Tuning a minibinder against a NUDIX protein

The target is a NUDIX domain-containing protein from Actinomycetes, or possibly one domain of it: MSELTLPISVKGVVINDGRVLLLRNHRNEWELPGGRLELGETPAECLAREIVEETLWRVSVHDIISSWIHHIPQVDKHVFIVRTAAFRTVTPFR

The starting design is a 64-residue minibinder: MAIDIEITNGKGGRPELIIKAENPEELYEALKILLKDQVEEKDEKVLNELINEIVDIWERDRKK

Computed backbone of the complex, before any changes:
Amino acid sequence: MSELTLPISVKGVVINDGRVLLLRNHRNEWELPGGRLELGETPAECLAREIVEETLWRVSVHDIISSWIHHIPQVDKHVFIVRTAAFRTVTPFR
Amino acid sequence: MAIDIEITNGKGGRPELIIKAENPEELYEALKILLKDQVEEKDEKVLNELINEIVDIWERDRKK
């Protein structure tokens, strides 16, 4: 077998009215919001889904900014990371 | 002017942090502190590149 297989995660720089969003992960670290890409969705759809699940915000997801392979030393695993920008499209009604 | 940081409980039960900064230097320094744990110590260049990308996106949005 010569094919490379990696889990893919999509991370977003999410901007809401000039504010940058971070989320607390399970290790008590601040990180960019996002999650694992699932079959049948694009990276934009993945990020939009994850943001709605976490914040209920709807976002406009832009083109991919960068990508890299992240090594997780604790389990000696590699994850393909895609980063993009997203902007909230609906101001909260208050 | 100091950075405004607001921490709230997110819908999924995870704390959310929202950063409002007055200028790119304040945002950069805040992100450097907040995201420090996302990289191993020897990967500081990767962290700085990430932060610079965030600041650049933030700056472009401010100009709208």
């Amino acid at each position: 077998m010569s094919e490379l297989t990696l889990p893919i995660s999509v991370k977003g720089v999410v901007i809401n009215d000039g504010r940058v969003l971070l989320l607390r992960n399970h290790r008590n670290e601040w990180e960019l919001p996002g999650g694992r890409l699932e079959l049948g969705e694009t990276p934009a759809e993945c990020l939009a889904r994850e943001i709605v699940e976490e914040t209920l915000w709807r976002v406009s997801v832009h083109d991919i900014i960068s990508s890299w392979i992240h090594h997780i030393p604790q389990v000696d695993k590699h994850v393909f990371i895609v980063r993009t920008a997203a902007f909230r499209t609906v101001t909260p009604f208050r | 002017m100091a950075i405004d940081i607001e921490i709230t409980n997110g819908k999924g039960g995870r704390p959310e942090l929202i950063i409002k900064a007055e200028n790119p230097e304040e945002l950069y320094e805040a992100l450097k502190i907040l995201l420090k744990d996302q990289v191993e110590e020897k990967d500081e260049k990767v962290l700085n590149e990430l932060i610079n990308e965030i600041v650049d996106i933030w700056e472009r949005d401010r100009k709208k």

The binder's second strand pairs with a target strand running from Arg19 to Arg24. Nearby on the target lie Trp30, an acidic helix carrying Glu50, Glu53 and Glu54, and a hydrophobic patch around Val13 and Phe87. Every structure and binding outcome here is a computational prediction, with no assay behind it. Each round mutates the working design, the best so far, and is compared with it.

Problem: What do Leu17Asn in the binder's second strand, and Glu53Lys and Asp61Asn in its second helix, do in round 1?

Solution: The variant ranks far worse and cannot be placed reliably on the target. Originally, binder Leu17 rests on target Leu22 and Trp30, Asp61 touches target Ile15 and Phe87, and binder Glu53 bonds with target Ser66 and Arg83. Burying a polar group and pointing lysine at arginine could both hurt.

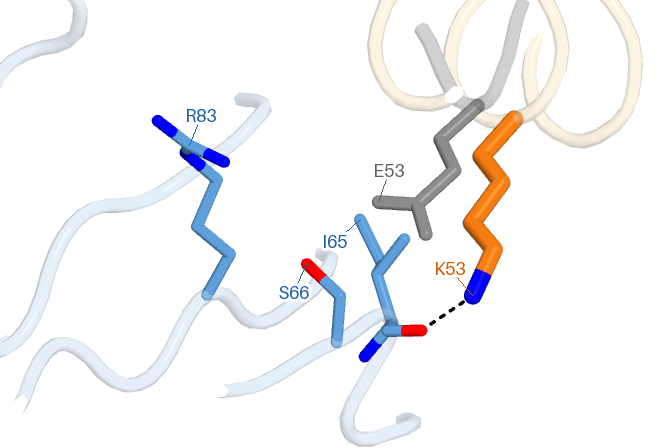
Glu53Lys near target Ile65, Ser66 and Arg83, with the old side chain gray, the new one orange and target residues blue. Each close-up shows one of several predicted models, with close polar atoms joined by dashes; the text counts only contacts that most of the models share.

Problem: How do Leu17Met and Ile18Thr in the second strand, with Leu31Phe in the first helix, fare?

Solution: Predicted affinity decreases, and the binding geometry is uncertain. Threonine offers less hydrophobic surface than Ile18, which lies against target Arg19 and Trp57. Methionine changes the shape at 17, and phenylalanine adds bulk where Leu31 only grazes target Leu22. Any could be responsible.

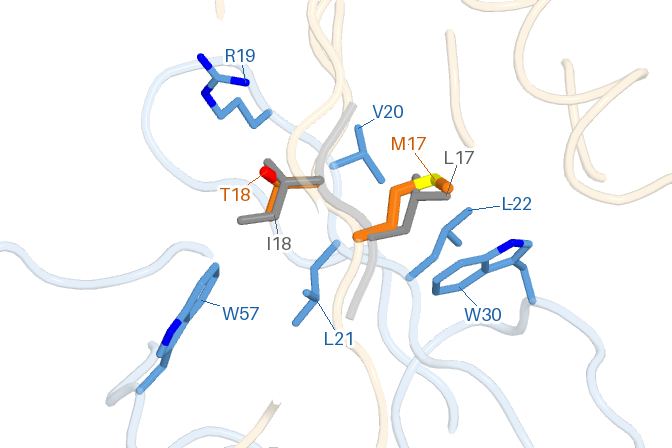
Leu17Met and Ile18Thr beside target Arg19, Leu21, Leu22, Trp30 and Trp57.

Problem: What about Ile18Leu alone?

Solution: This mutation is predicted to strengthen binding greatly. Leucine keeps the contacts with target Arg19 and Trp57 and adds Leu21, perhaps because it branches farther from the backbone. Binder Ile19 shifts from target Leu22 to Val20, and binder Asp4 gains a salt bridge with target Arg19. This becomes the working design.

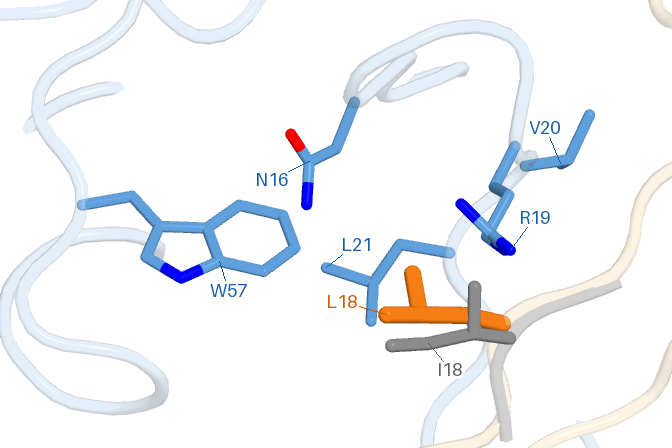
Ile18Leu among target Arg19, Leu21 and Trp57.

Problem: Round 4 tries Leu17Lys, next door on the strand. What happens?

Solution: The design ranks far lower. Lysine preserves the backbone hydrogen bond to target Leu22 and still touches Trp30, but no longer packs against Leu22. Binder Ile7 and Pro15 also lose target Trp30. A flexible, charged side chain seems a poor substitute in this hydrophobic cluster.

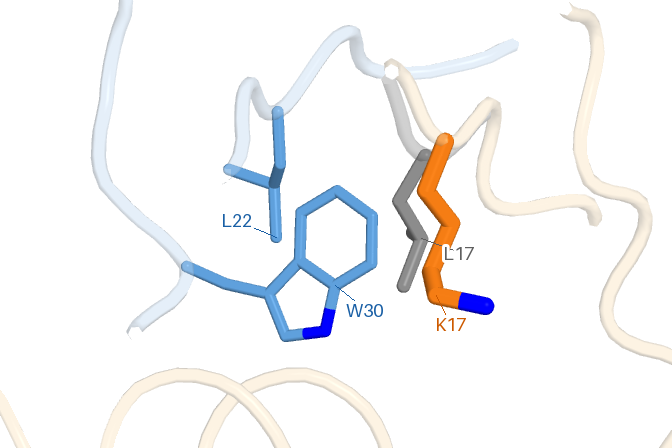
Leu17Lys beside target Leu22 and Trp30.

Problem: What follows from Lys11Arg and Gly12Arg in the loop between the strands, plus Pro24Ala and Leu34Ile in the first helix?

Solution: Predicted affinity increases, and all four carry forward. Arg11 keeps lysine's contacts with target Glu54 and Leu56 and adds a hydrogen bond to the target Glu53 backbone. Where glycine offered only a backbone bond, Arg12 forms salt bridges with target Glu50, Glu53 and Glu54. Ile34 retains target Trp30 but loses Leu22, while position 24 stays off the interface. Matching the acidic helix is a plausible benefit, though no mutation is isolated.

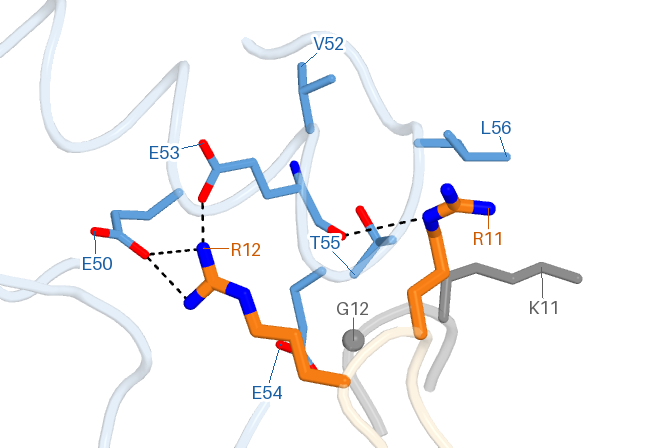
Lys11Arg and Gly12Arg facing target Glu50, Glu53, Glu54 and Leu56.

Problem: How does the binder take Asp4Tyr, Glu16Arg and Leu17Phe in its strands, with Ile57Met in the second helix?

Solution: Together they are predicted to weaken binding sharply. Tyr4 forfeits the salt bridge to target Arg19, Phe17 trades target Leu22 packing for Arg24, and Met57 loses target Ile65. Arg16 removes a like-charge pairing with target Glu54, but binder Pro15 loses its backbone bond to target Arg24. The larger ring at 17 may disturb the strand pairing.

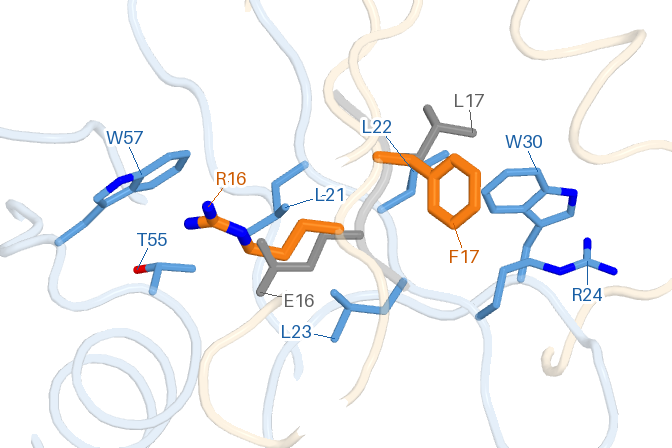
Glu16Arg and Leu17Phe near target Leu21, Leu22, Leu23, Arg24 and Trp30.

Problem: Round 7 combines Leu31Tyr and Ile54Leu, one in each helix, with Glu40Leu between them. How does it rank?

Solution: It ranks far worse, with no dependable model of the complex. Binder Ile54 normally nestles against target Val13, Val20 and Leu32, whereas Leu31 and Glu40 only brush target Leu22 and His70. Altered branching at 54 or crowding at 31 might explain it.

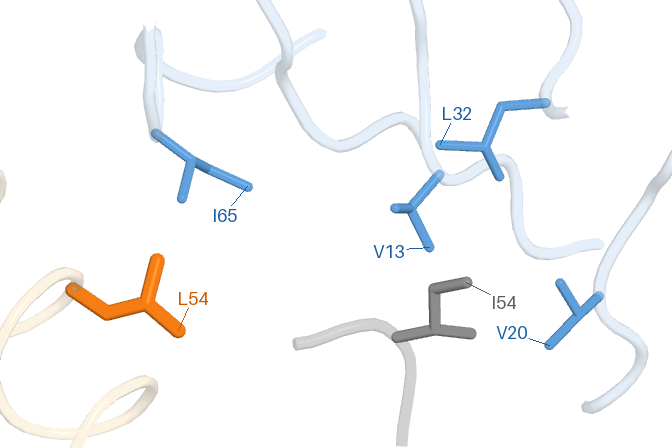
Ile54Leu, laid onto the earlier design's pose, with target Val13, Val20, Leu32 and Ile65.

Problem: What is the effect of Met1Pro and Lys64Gln at the chain ends, with Gln38Asp in the loop after the first helix?

Solution: The trio ranks higher and joins the working design. Neither end makes lasting contact with the target, and Asp38 gives up glutamine's contact with target Glu31 to sit near the like-charged Glu29. The contacts do not explain this gain.

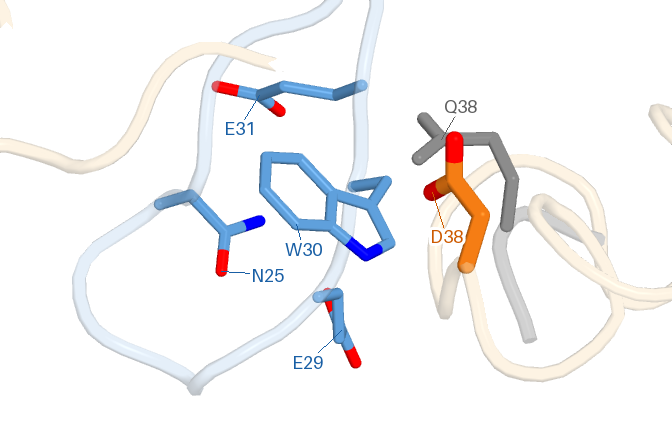
Gln38Asp near target Glu29, Trp30 and Glu31.

Problem: What do the strand mutations Thr8Arg and Glu16Met do alongside the loop mutations Arg12Gly and Asp38Ala?

Solution: Predicted affinity is about unchanged, so the working design stands. Gly12 loses the salt bridges to the target's acidic helix, while Met16 adds target Thr55 and Trp57 to its contacts with Leu21 and Leu23. Met16 and Ala38 each remove a like-charge pairing, and Arg8 merely skims target Trp57. Either gains offset losses, or Arg12 matters less than its bonds suggest.

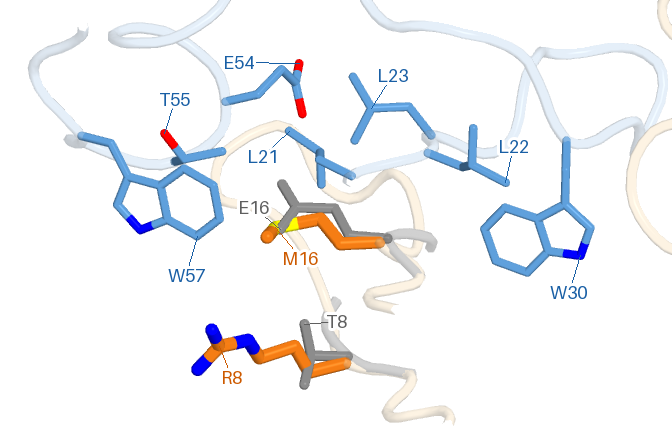
Glu16Met and Thr8Arg near target Leu21, Leu23, Thr55 and Trp57.

Problem: How does Pro15Glu, in the second strand, compare?

Solution: It ranks about the same and is not kept. Glutamate retains proline's backbone bond to target Arg24 and its contact with Trp30, and adds a salt bridge to Arg24. Such charge pairs often yield little, because both partners must shed water.

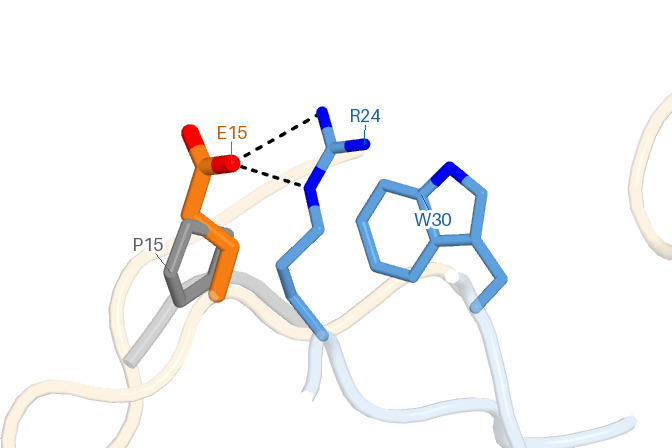
Pro15Glu beside target Arg24 and Trp30.

Problem: What if Pro15Glu comes with its neighbour Arg14Asp and the helix mutation Ile57Val?

Solution: Predicted binding again holds level, and the working design stays. Asp14 turns a salt bridge with target Glu54 into a like-charge pairing, while Glu15 bridges to target Arg24. Val57 swaps target Ile65 for Ile15 and keeps Val13, Ala85 and Phe87, so a smaller hydrophobic residue appears tolerable in this combination.

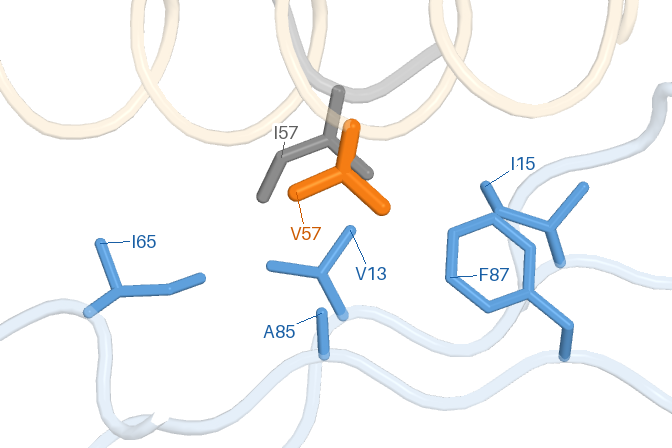
Ile57Val against target Val13, Ile15, Ile65, Ala85 and Phe87.

Problem: Round 12 brings Arg11Asn in the loop, with Arg14Glu and Leu17Asn in the second strand. What is the result?

Solution: Predicted affinity drops steeply, and the binder's placement is unreliable. Two arginines that engage target Glu54 disappear, along with the leucine against target Leu22 and Trp30. Given round 4, a polar residue at 17 is a likely contributor.

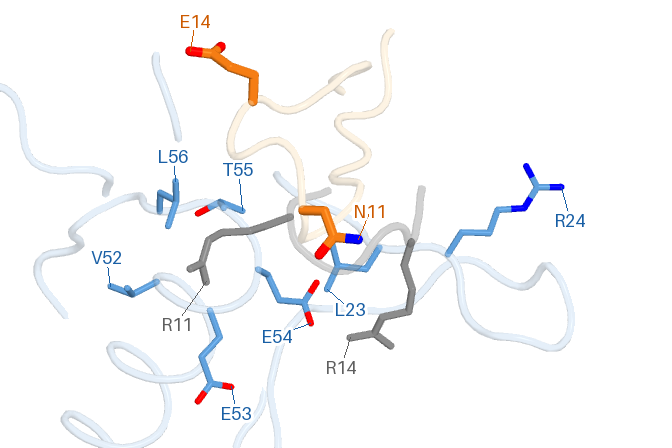
Arg11Asn and Arg14Glu near target Arg24, Glu53, Glu54 and Leu56.

Problem: How do Gly10Ala, Arg14Asp and Ile19Val in the strands fare with Val39Pro in the loop between helices?

Solution: This set ranks far lower. Val19 keeps its backbone bond to target Val20 but loses the side-chain contact. Pro39, lacking an amide hydrogen, loses the backbone bond to target Glu29, and binder Ile7 and Pro15 leave target Trp30. Ala10, like glycine, hardly meets target Glu54. Asp14 faces that glutamate but was tolerated in round 11, so the other mutations look more suspect.

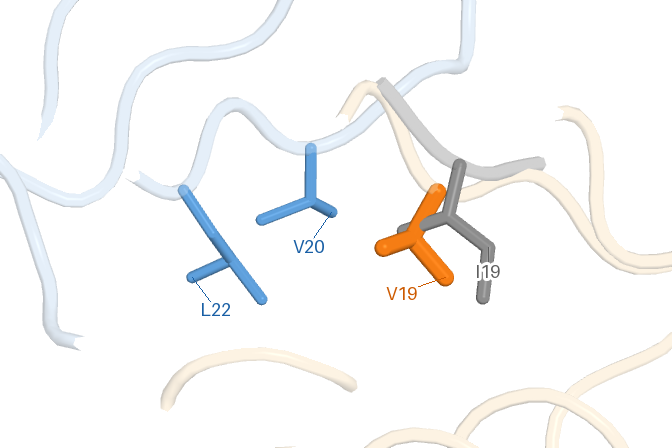
Ile19Val beside target Val20 and Leu22.

Problem: What comes of Arg12Glu and Asp38Glu in the loops, Ile19Leu in the strand and Ile57Thr in the helix?

Solution: The combination is predicted to weaken binding. Glu12 abandons the target's acidic helix, Glu38 sits near the like-charged target Glu31, and Leu19 no longer packs against target Val20. The more polar Thr57 keeps target Val13 and Phe87 but loses Ile65 and Ala85. The cost may be shared.

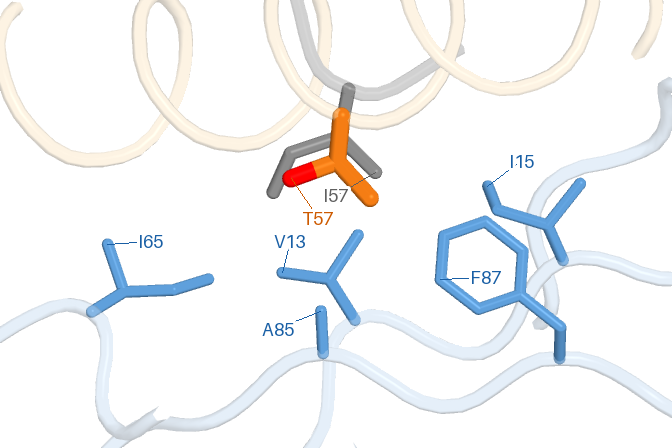
Ile57Thr near target Val13, Ile65, Ala85 and Phe87.

Problem: What does Ile34Tyr, in the first helix, do by itself?

Solution: It ranks worse. Tyrosine still touches target Trp30, but binder Leu35 loses that residue and binder Ile19 loses target Val20. The bulky ring probably displaces its neighbours.

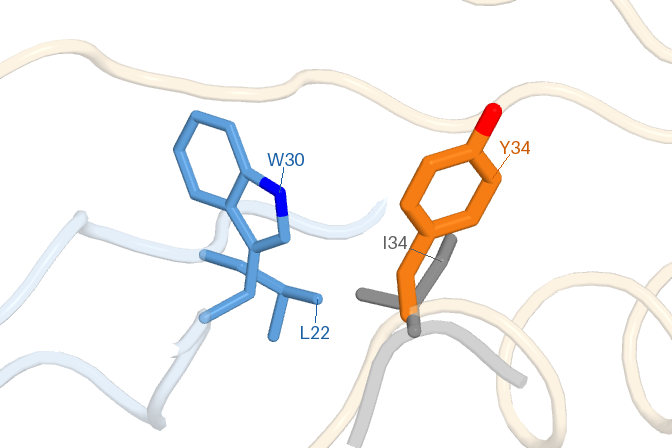
Ile34Tyr beside target Leu22 and Trp30.

Problem: How does Lys20Arg, in the second strand, rank?

Solution: Its rank is essentially unchanged, and it is not adopted. Both side chains lie against target Arg19 with the same positive charge. Binder Glu6 gains a salt bridge to that arginine, without evident benefit.

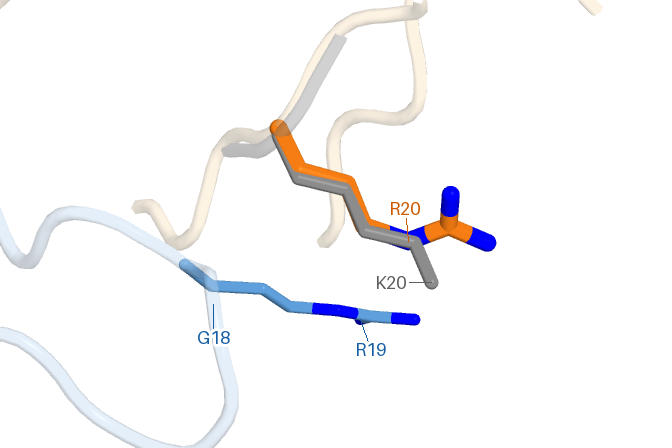
Lys20Arg near target Gly18 and Arg19.

The best design overall comes from round 8, carrying Met1Pro, Lys11Arg, Gly12Arg, Ile18Leu, Pro24Ala, Leu34Ile, Gln38Asp and Lys64Gln. It ranks far above the start, with a confidently modelled interface: PAIDIEITNGRRGRPELLIKAENAEELYEALKIILKDDVEEKDEKVLNELINEIVDIWERDRKQ

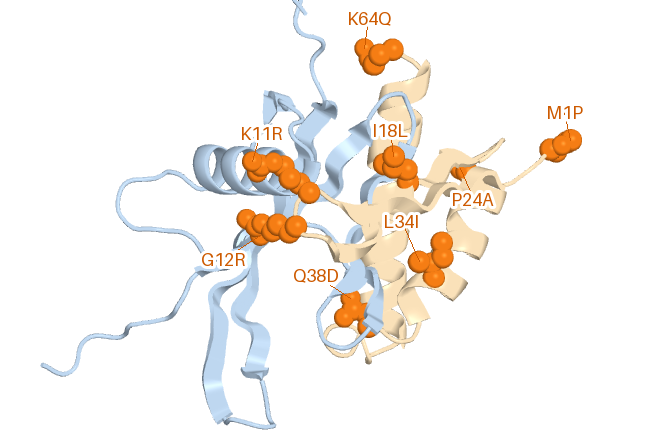
The whole final complex, target pale blue and binder pale orange, with side chains that differ from the start as orange spheres.

For this target, the predictions favor a binder strand paired with target Val20, Leu22 and Arg24 and lined with well-fitted aliphatic side chains. Single mutations support Leu17 against target Leu22 and Trp30, Leu18 against target Arg19, Leu21 and Trp57, and isoleucine over tyrosine at 34. Combined mutations suggest, less firmly, keeping binder Ile19 and Ile54 on target Val20, isoleucine or valine at 57 on the target's Val13 and Phe87 patch, and arginines at 11 and 12 facing its acidic helix.

The predictions argue against charged or polar residues at binder position 17, and against aromatic bulk crowding target Leu22 and Trp30. Extra salt bridges alone bring no clear predicted gain, so the hydrophobic fit along the paired strand deserves attention first.